Nanobody variants against the adapter protein ClpS

A protein surface that mixes oily side chains with charged ones poses a double problem: a binder has to shield the nonpolar groups from water while leaving the polar groups either solvated or paired. The largely helical site considered here is of that kind, with phenylalanine, isoleucine and valine alongside aspartate, glutamate and arginine. It belongs to the bacterial ATP-dependent Clp protease adapter protein ClpS, and the binder was a nanobody (VHH). Every structure and every shift in binding below came from a computer model's assessment of predicted interfaces, not from measurement.

Target sequence: MSTEQPAVTVRPAVSFAVASDEELERPYRVIVQNDDVTPMDFVVIVLRVFFGLDLARAEQVMLTAHYEGRALVTVLPLQEAQERVYQAHHAAREAGYPLTFYLEPDEQ

Starting nanobody: QLQLVESGGGLVQAGGSLRLSCTASGSVALMGWFRQGPGKEREFVAVILWKTGNPYYVDSVKGRFTISRDNAKNTLYLQMNSLKSEDTAVYYCAAYKPWPSGKLYWGKGTRVTVSS

The predicted pose of the binder on its target:
């Protein structure tokens, strides 16, 4: 068993099992959840570093998550979304924060 | 508080190289480099996760810049190769302290000028 690579939560169209090559290319929405622990400036750093947002966009996303409970970060193919979310989670956990992202299929 | 002391900026010809350094006065969770070019907003360049050493780069510098760290000296490095005029900027060291401080700190910046 391995505890070094926490699974990325994917909702609701893809199970925890192996995704097909076709599914890995489908667009998914990356969603950030608000929490009461992670500082706002850390959220902005994570968004800029791991999702490539400029400062204005990262601040907008952080504030939306703060006031509305969650916010859309960006849309990416599933494989890339999983990789970036894994990296963002890893960085947050190294810093001691519960910051969490999850994925939803980007349905038209 | 956390102090960040940068060095290594200067004037260099296009195609040349520079190495930036940043020494932190205490514990960090991650460190990185941002830059601000003339008339532009401050942008992400590279970051390294301190515990594991995992690096991340903005696409425009991949293959040309290398971020690294020396745990013993608590020092962050940015090796910049194949420099272009668009790399001209003030480069800021940034560091995020772990809990309980949990705060982002910035250096004063070091100027890099790439002449044609």
């Amino acid at each position: 068993m391995s505890t070094e690579q926490p699974a990325v939560t994917v909702r609701p169209a893809v199970s925890f099992a192996v995704a097909s090559d076709e599914e890995l290319e489908r667009p998914y929405r990356v969603i950030v959840q608000n929490d009461d622990v992670t500082p706002m400036d850390f959220v902005v750093i994570v968004l800029r570093v791991f999702f490539g947002l400029d400062l204005a966009r990262a601040e907008q996303v952080m504030l939306t998550a703060h006031y509305e409970g969650r916010a859309l970060v960006t849309v990416l193919p599933l494989q890339e979304a999983q990789e970036r979310v894994y990296q963002a989670h890893h960085a947050a956990r190294e810093a001691g924060y519960p910051l969490t992202f999850y994925l939803e299929p980007d349905e038209q | 508080q956390l102090q960040l002391v940068e060095s290594g900026g200067g004037l260099v010809q296009a195609g040349g190289s520079l190495r930036l350094s940043c020494t932190a006065s205490g514990s960090v969770a991650l460190m990185g480099w941002f830059r601000q070019g003339p008339g532009k907003e401050r942008e992400f360049v590279a970051v390294i996760l301190w515990k594991t050493g995992n690096p991340y780069y903005v696409d425009s510098v991949k293959g040309r810049f290398t971020i690294s760290r020396d745990n013993a000296k608590n020092t962050l490095y940015l090796q910049m190769n194949s420099l272009k005029s668009e790399d001209t900027a003030v480069y800021y060291c940034a560091a995020y302290k772990p809990w309980p401080s949990g705060k982002l700190y910035w250096g004063k910046g070091t100027r890099v000028t790439v002449s044609s």

Residues are numbered sequentially along each chain, not by an antibody scheme. All changes were made in the binder, and each trial was compared with the baseline, meaning the best design up to that point.

In the starting model, binder Phe44 and Val47 lay against target Val49, and binder Phe34 and Arg42 met target Arg48. Binder Tyr56 rested on target Phe50 and Gln87, binder Leu104 on target Ile45, and binder Ala29 on target Ala95. Binder Leu49 and Thr52 sat by target Glu94, and binder Tyr96 by target Asp41, Phe42 and Tyr97.

Trial 1. With glycine in place of Pro98, computed binding went down. The proline had only grazed target Ala95, and the variant could not be placed on the target with confidence. So faint a contact does not explain the loss.

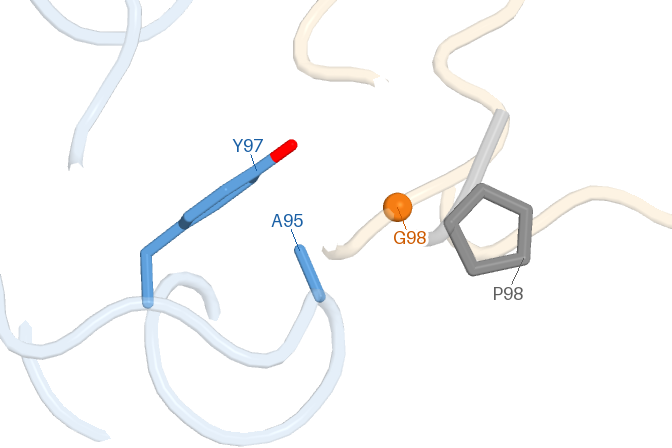
Glycine (orange) in place of binder Pro98 (gray), laid onto the baseline pose, with target Ala95 and Tyr97 in blue. In every panel, a dashed line is a polar contact in that particular model; the discussion ignores those that don't recur across predictions.

Trial 2. Serine in place of Leu49 was predicted to weaken binding greatly. The leucine had rested against target Ala91 and Glu94, whereas the serine variant had no reliable pose. A small polar side chain probably could not cover the alanine's methyl group and the glutamate's carbon stem as leucine had.

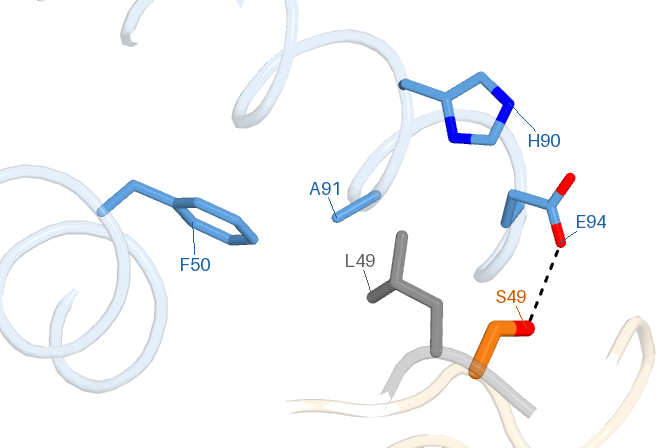
Serine in place of binder Leu49, with target Phe50, His90, Ala91 and Glu94.

Trial 3. Serine in place of Thr52 came together with glycine in place of Pro98, and the modelled interface improved. Ser52 gave up threonine's packing against target Glu94 but kept a hydrogen bond to it and added one through the backbone. Gly98 only brushed target Ala95 and Tyr97, yet neighboring binder Trp99 gained a backbone-to-backbone hydrogen bond with target Ala95 and contact with target Gly96. Binder Tyr96 lost its original bond to target Asp41 and its packing on target Tyr97, while gaining a bond to the backbone of target Phe42. Because the glycine alone had been unfavorable, the serine or the combination probably mattered, but serine was not tested separately. Both changes entered the baseline.

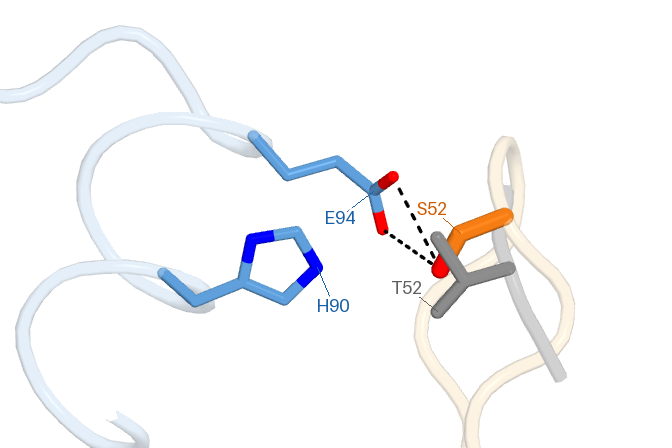
Serine in place of binder Thr52, with target His90 and Glu94.

Trial 4. With aspartate in place of Leu49, computed binding went down sharply. In this baseline the leucine lay against target His90, Ala91 and Glu94, and without it the model found no dependable arrangement. Aspartate likely both removed nonpolar cover and brought a negative charge near the target's glutamate.

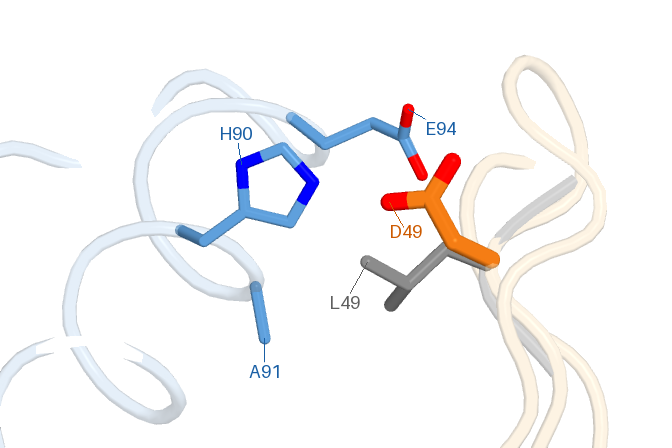
Aspartate in place of binder Leu49, laid onto the baseline pose, with target His90, Ala91 and Glu94.

Trial 5. Valine in place of Leu30, combined with tryptophan in place of Val47, made the modelled interface deteriorate badly. Binder Leu30 had only skimmed target Phe42, as binder Val47 had target Val49, and the variant's position was uncertain. The bulky indole may have lacked room, though this trial did not separate the two changes.

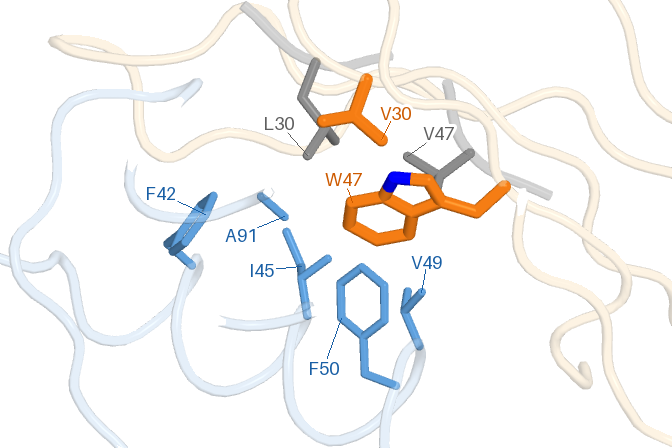
Tryptophan in place of binder Val47 and valine in place of binder Leu30, with target Phe42, Ile45, Val49, Phe50 and Ala91.

Trial 6. Valine in place of Leu30, on its own, was predicted to weaken binding. A light touch on target Phe42 gave way to equally light touches on target Ala91 and Ala95, which explains little. The loss was smaller than in trial 5, suggesting that the tryptophan had added to the harm there.

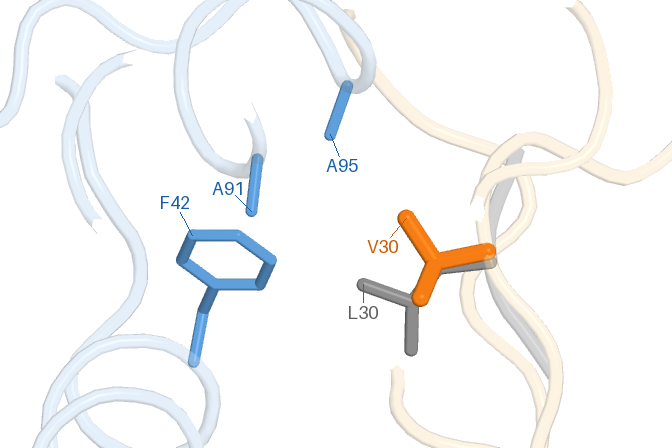
Valine in place of binder Leu30, with target Phe42, Ala91 and Ala95.

Trial 7. With leucine in place of Tyr96 and methionine in place of Gly102, computed binding went down. The tyrosine had hydrogen-bonded to the backbone of target Asp41 and Phe42 and lain against target Phe42 and Ile45; leucine kept only the packing on Phe42. Met102 settled against target Pro39, binder Val47 against target Val49, and binder Trp99 against target Val37. These new nonpolar contacts may not have repaid the loss of the tyrosine's ring and hydroxyl.

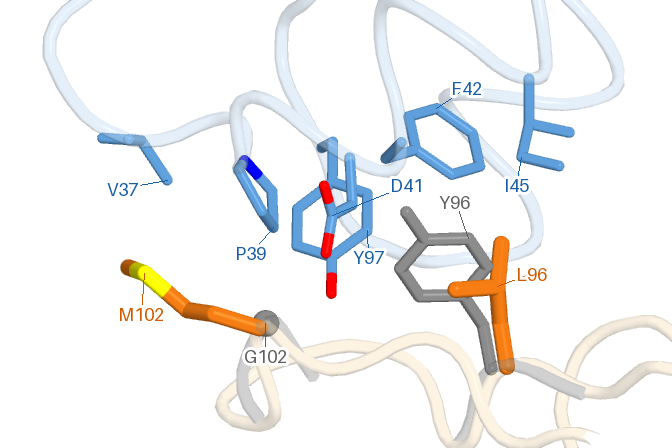
Leucine in place of binder Tyr96 and methionine in place of binder Gly102, with target Val37, Pro39, Asp41, Phe42, Ile45 and Tyr97.

Trial 8. Alanine in place of Lys97 was predicted to strengthen binding greatly. Neither side chain made a consistent contact with the target, so the effect appeared indirect. Binder Tyr96 gained packing and a hydrogen bond with target Tyr97, and binder Leu30 came to rest on target Ile45. In exchange, binder Ala29 left target Ala95, binder Leu49 left target His90, and Tyr96 lost its bond to the backbone of target Phe42. Removing a long, charged side chain may have let the loop seat its tyrosine better. Ala97 was carried forward.

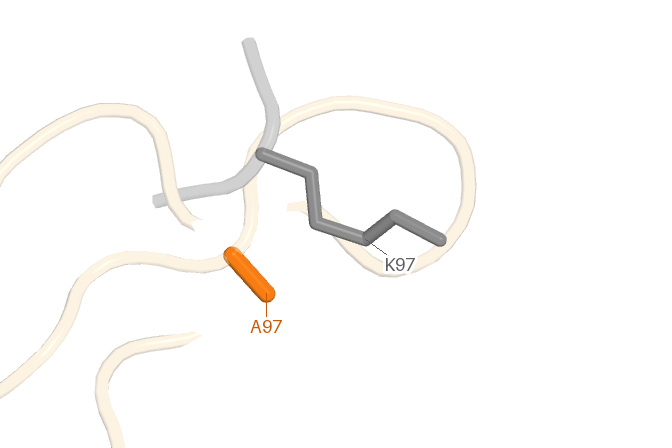
Alanine in place of binder Lys97, with no target residue near enough to be drawn.

Trial 9. With lysine in place of Ser52, the modelled interface deteriorated severely. Serine had held target Glu94 through both backbone and side-chain hydrogen bonds, and the lysine variant could not be confidently positioned. Although lysine's charge complements glutamate, its length probably did not suit this close geometry.

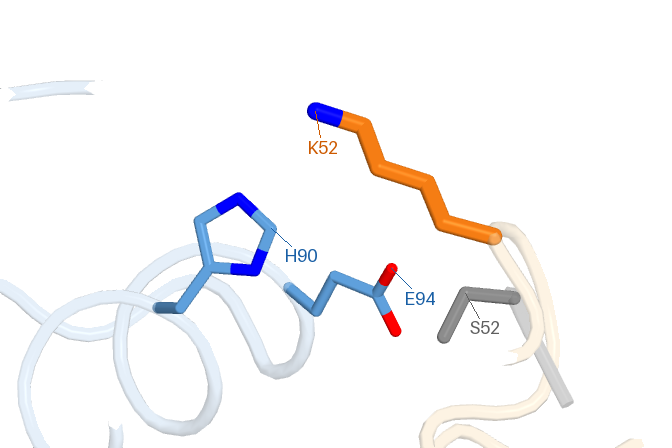
Lysine in place of binder Ser52, with target His90 and Glu94.

Trial 10. Aspartate in place of Leu49, now tried on the Ala97 baseline, again sent computed binding far down. The leucine had covered target Ala91 and Glu94, and no trustworthy pose remained. The gain from Ala97 evidently did not make a carboxylate tolerable here.

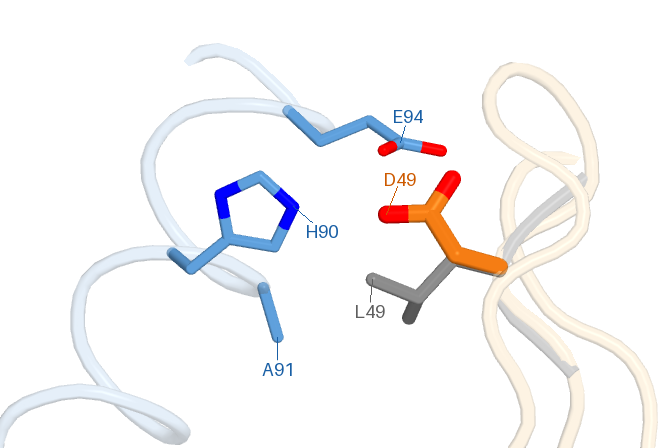
Aspartate in place of binder Leu49, laid onto the baseline pose, beside target His90, Ala91 and Glu94.

Trial 11. Glutamate in place of both Leu49 and Leu104 was predicted to weaken binding by a wide margin. Binder Leu49 had lain on target Ala91 and Glu94, and binder Leu104 on target Asp41 and Ile45, with a backbone hydrogen bond to Asp41. The nanobody now took a different pose, in which Glu49 hydrogen-bonded to target Tyr97, while Glu104 formed a salt bridge with target Arg48 and touched target Leu55. Each leucine had faced an acidic residue, so repulsion plausibly disfavored the old arrangement. A new salt bridge was thus no guarantee of a better interface.

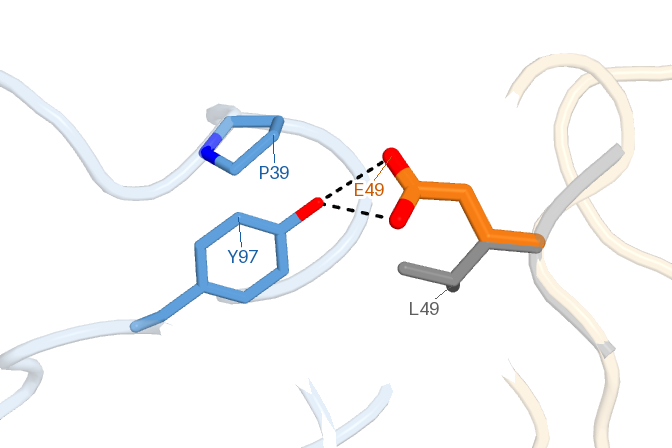
Glutamate in place of binder Leu49, with the old binder laid onto the new pose, beside target Pro39 and Tyr97.

Trial 12. With tryptophan in place of Tyr96, computed binding went down steeply. Tryptophan still met target Phe42 and Ile45, but lacked tyrosine's packing on target Asp41 and Tyr97 and its hydrogen bond to the latter. Binder Leu30 also left target Ile45. New contacts from binder Ala29 and Trp99 to target Ala95, and from binder Phe34 to target Ile45, did not compensate. The position seemed to need tyrosine's shape and hydroxyl as well as an aromatic ring.

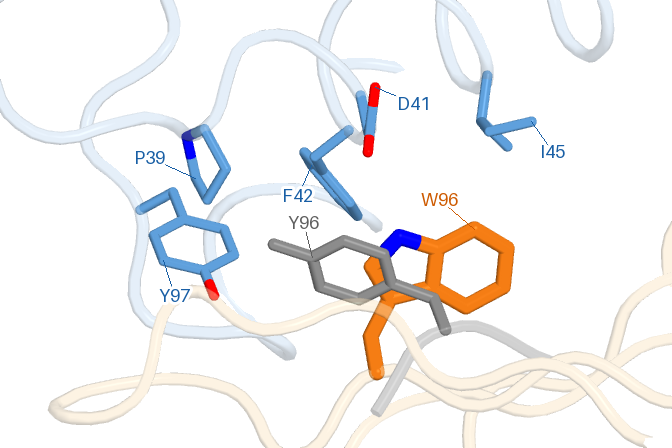
Tryptophan in place of binder Tyr96, with target Pro39, Asp41, Phe42, Ile45 and Tyr97.

Trial 13. Threonine in place of Val47 caused the modelled interface to deteriorate greatly. Both residues lay against target Val49, but threonine carries a hydroxyl where valine has a methyl, and burying it beside a hydrocarbon was probably costly. Binder Leu30 again lost target Ile45, while binder Ala29 and Trp99 gained contacts with target Ala95, and binder Leu49 with target His90.

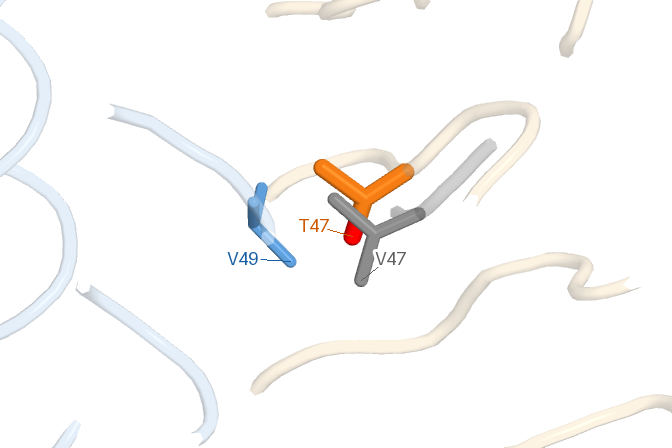
Threonine in place of binder Val47, with target Val49.

Trial 14. Histidine in place of Trp50 was predicted to weaken binding substantially. Either ring only grazed target Glu94, so direct contact does not account for the result. Binder Leu30 lost target Ile45 and binder Tyr96 its hydrogen bond to target Tyr97, although binder Ala29, Leu49 and Trp99 gained packing. The tryptophan may have supported the binder's own loops.

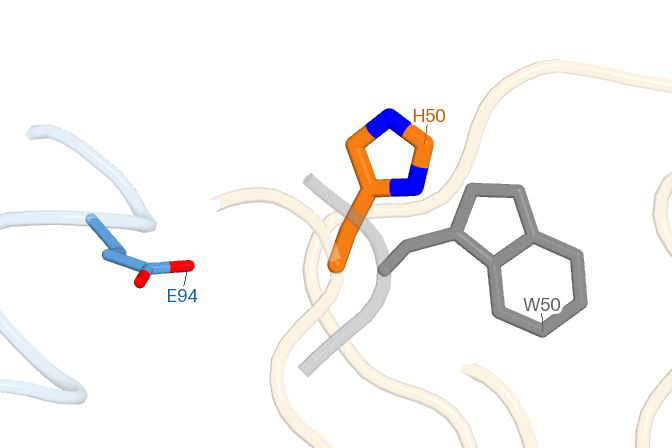
Histidine in place of binder Trp50, with target Glu94.

Trial 15. With tyrosine in place of Leu30 and arginine in place of Gly102, computed binding went far down. The leucine had rested on target Ile45, and the glycine had just reached target Pro39 and Asp41. The variant yielded no convincing pose. Both replacements added bulk, so crowding was plausible, but neither could be singled out.

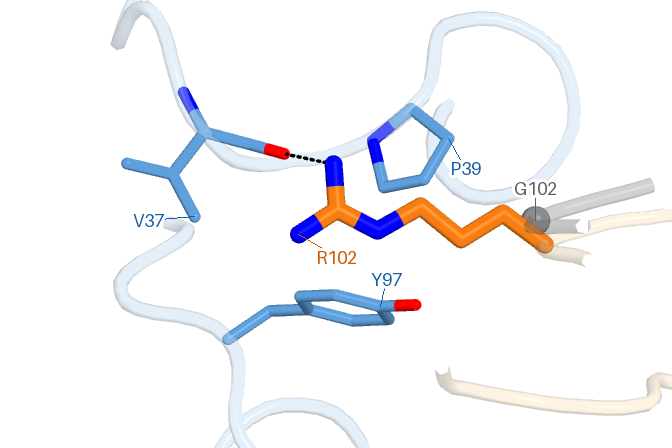
Arginine in place of binder Gly102, with target Val37, Pro39 and Tyr97.

Trial 16. Alanine in place of Leu49 made the modelled interface deteriorate sharply. Without leucine's contacts on target Ala91 and Glu94, the binder's placement was again unresolved. Since alanine is nonpolar too, the position appeared to need leucine's reach as well as its hydrophobicity.

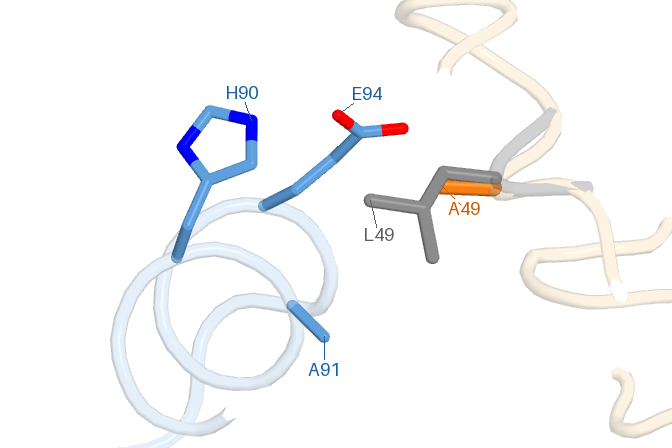
Alanine in place of binder Leu49, laid onto the baseline pose, with target His90, Ala91 and Glu94.

Trial 17. Arginine in place of Trp50, together with lysine in place of Ser52, was predicted to weaken binding severely. The tryptophan had brushed target Glu94 and the serine had hydrogen-bonded to it; positive charges at both positions gave no reliable pose. Lysine alone had already been very unfavorable, so arginine's share remained unknown.

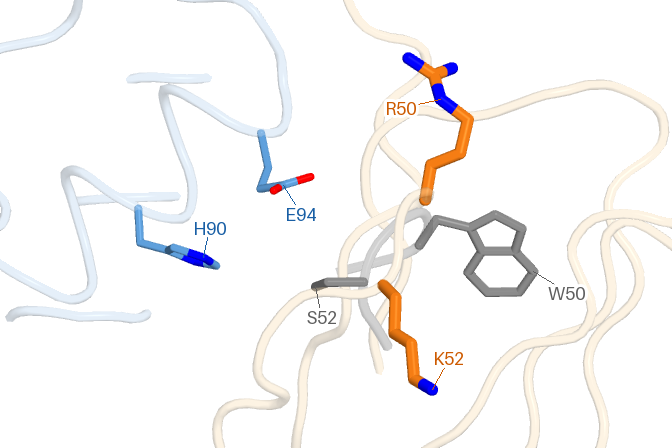
Lysine in place of binder Ser52 and arginine in place of binder Trp50, with target His90 and Glu94.

Trial 18. With glycine in place of Trp99, computed binding went up. The large indole had made only glancing contact with target Tyr97, whereas Gly99 formed a backbone hydrogen bond to it. Less bulk and more backbone freedom probably let the loop approach more closely. Gly99 joined the baseline.

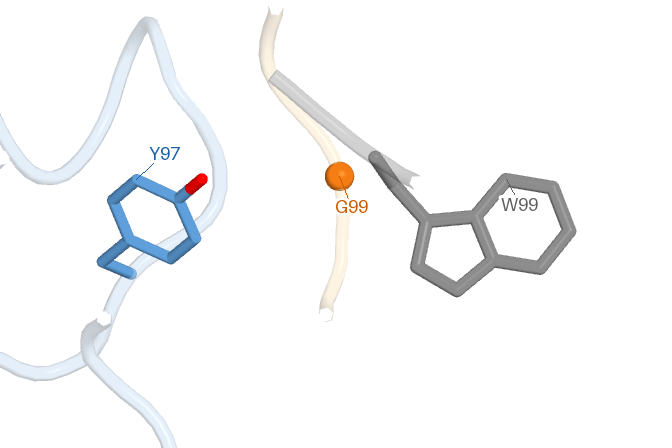
Glycine in place of binder Trp99, with target Tyr97.

Trial 19. Glycine in place of Trp50 was paired with arginine in place of Tyr96, and the modelled interface deteriorated greatly. The tryptophan had scarcely met target Glu94, but the tyrosine had nestled among target Asp41, Phe42, Ile45 and Tyr97, hydrogen-bonding to Tyr97. The variant could not be placed reliably. Both positions had been sensitive to single replacements, so either change may have contributed.

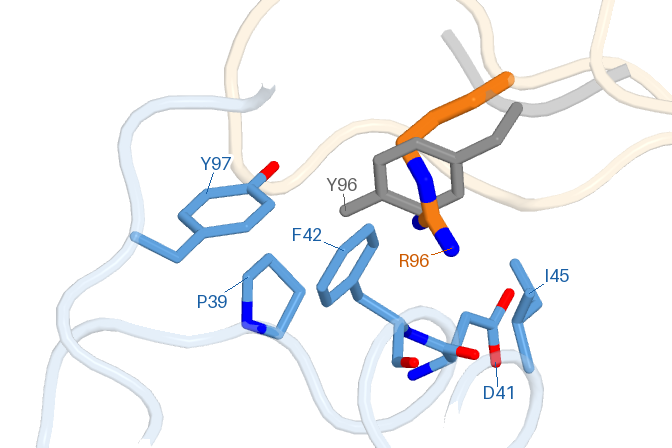
Arginine in place of binder Tyr96, laid onto the baseline pose, with target Pro39, Asp41, Phe42, Ile45 and Tyr97.

The best design overall was that of trial 18. It carried serine in place of Thr52, alanine in place of Lys97, and glycine in place of both Pro98 and Trp99. Its interface was modelled with confidence, and its predicted binding was far stronger than that of the start.

Final nanobody: QLQLVESGGGLVQAGGSLRLSCTASGSVALMGWFRQGPGKEREFVAVILWKSGNPYYVDSVKGRFTISRDNAKNTLYLQMNSLKSEDTAVYYCAAYAGGPSGKLYWGKGTRVTVSS

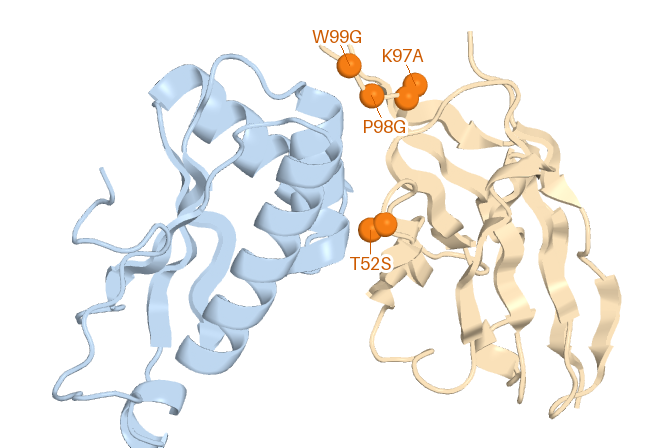
The whole final complex, with the target in pale blue, the binder in pale orange, and the side chains that differ from the start as orange spheres.

Taken together, the predictions favored well-fitted nonpolar side chains over the ClpS helices, with close hydrogen bonds alongside. Binder position 49 called for leucine against target Ala91 and Glu94, and position 96 for tyrosine among target Asp41, Phe42, Ile45 and Tyr97. Binder Leu30 and Leu104 covered target Ile45, while the small Ser52 and the backbone of binder Lys51 bonded to target Glu94. Binder Phe34, Arg42, Phe44 and Tyr56 kept their starting contacts, but were never varied.

In the binder's long loop, the predictions favored small residues, alanine at 97 and glycine at 99; glycine at 98 was retained only in company with Ser52. They also favored keeping binder Val47 and Trp50, despite their modest direct contacts. They argued against shrinking Leu49 or making it polar, replacing Tyr96 even with tryptophan, setting acidic side chains beside the target's acids, and trading the close hydrogen bonds of Ser52 for a long, positively charged side chain.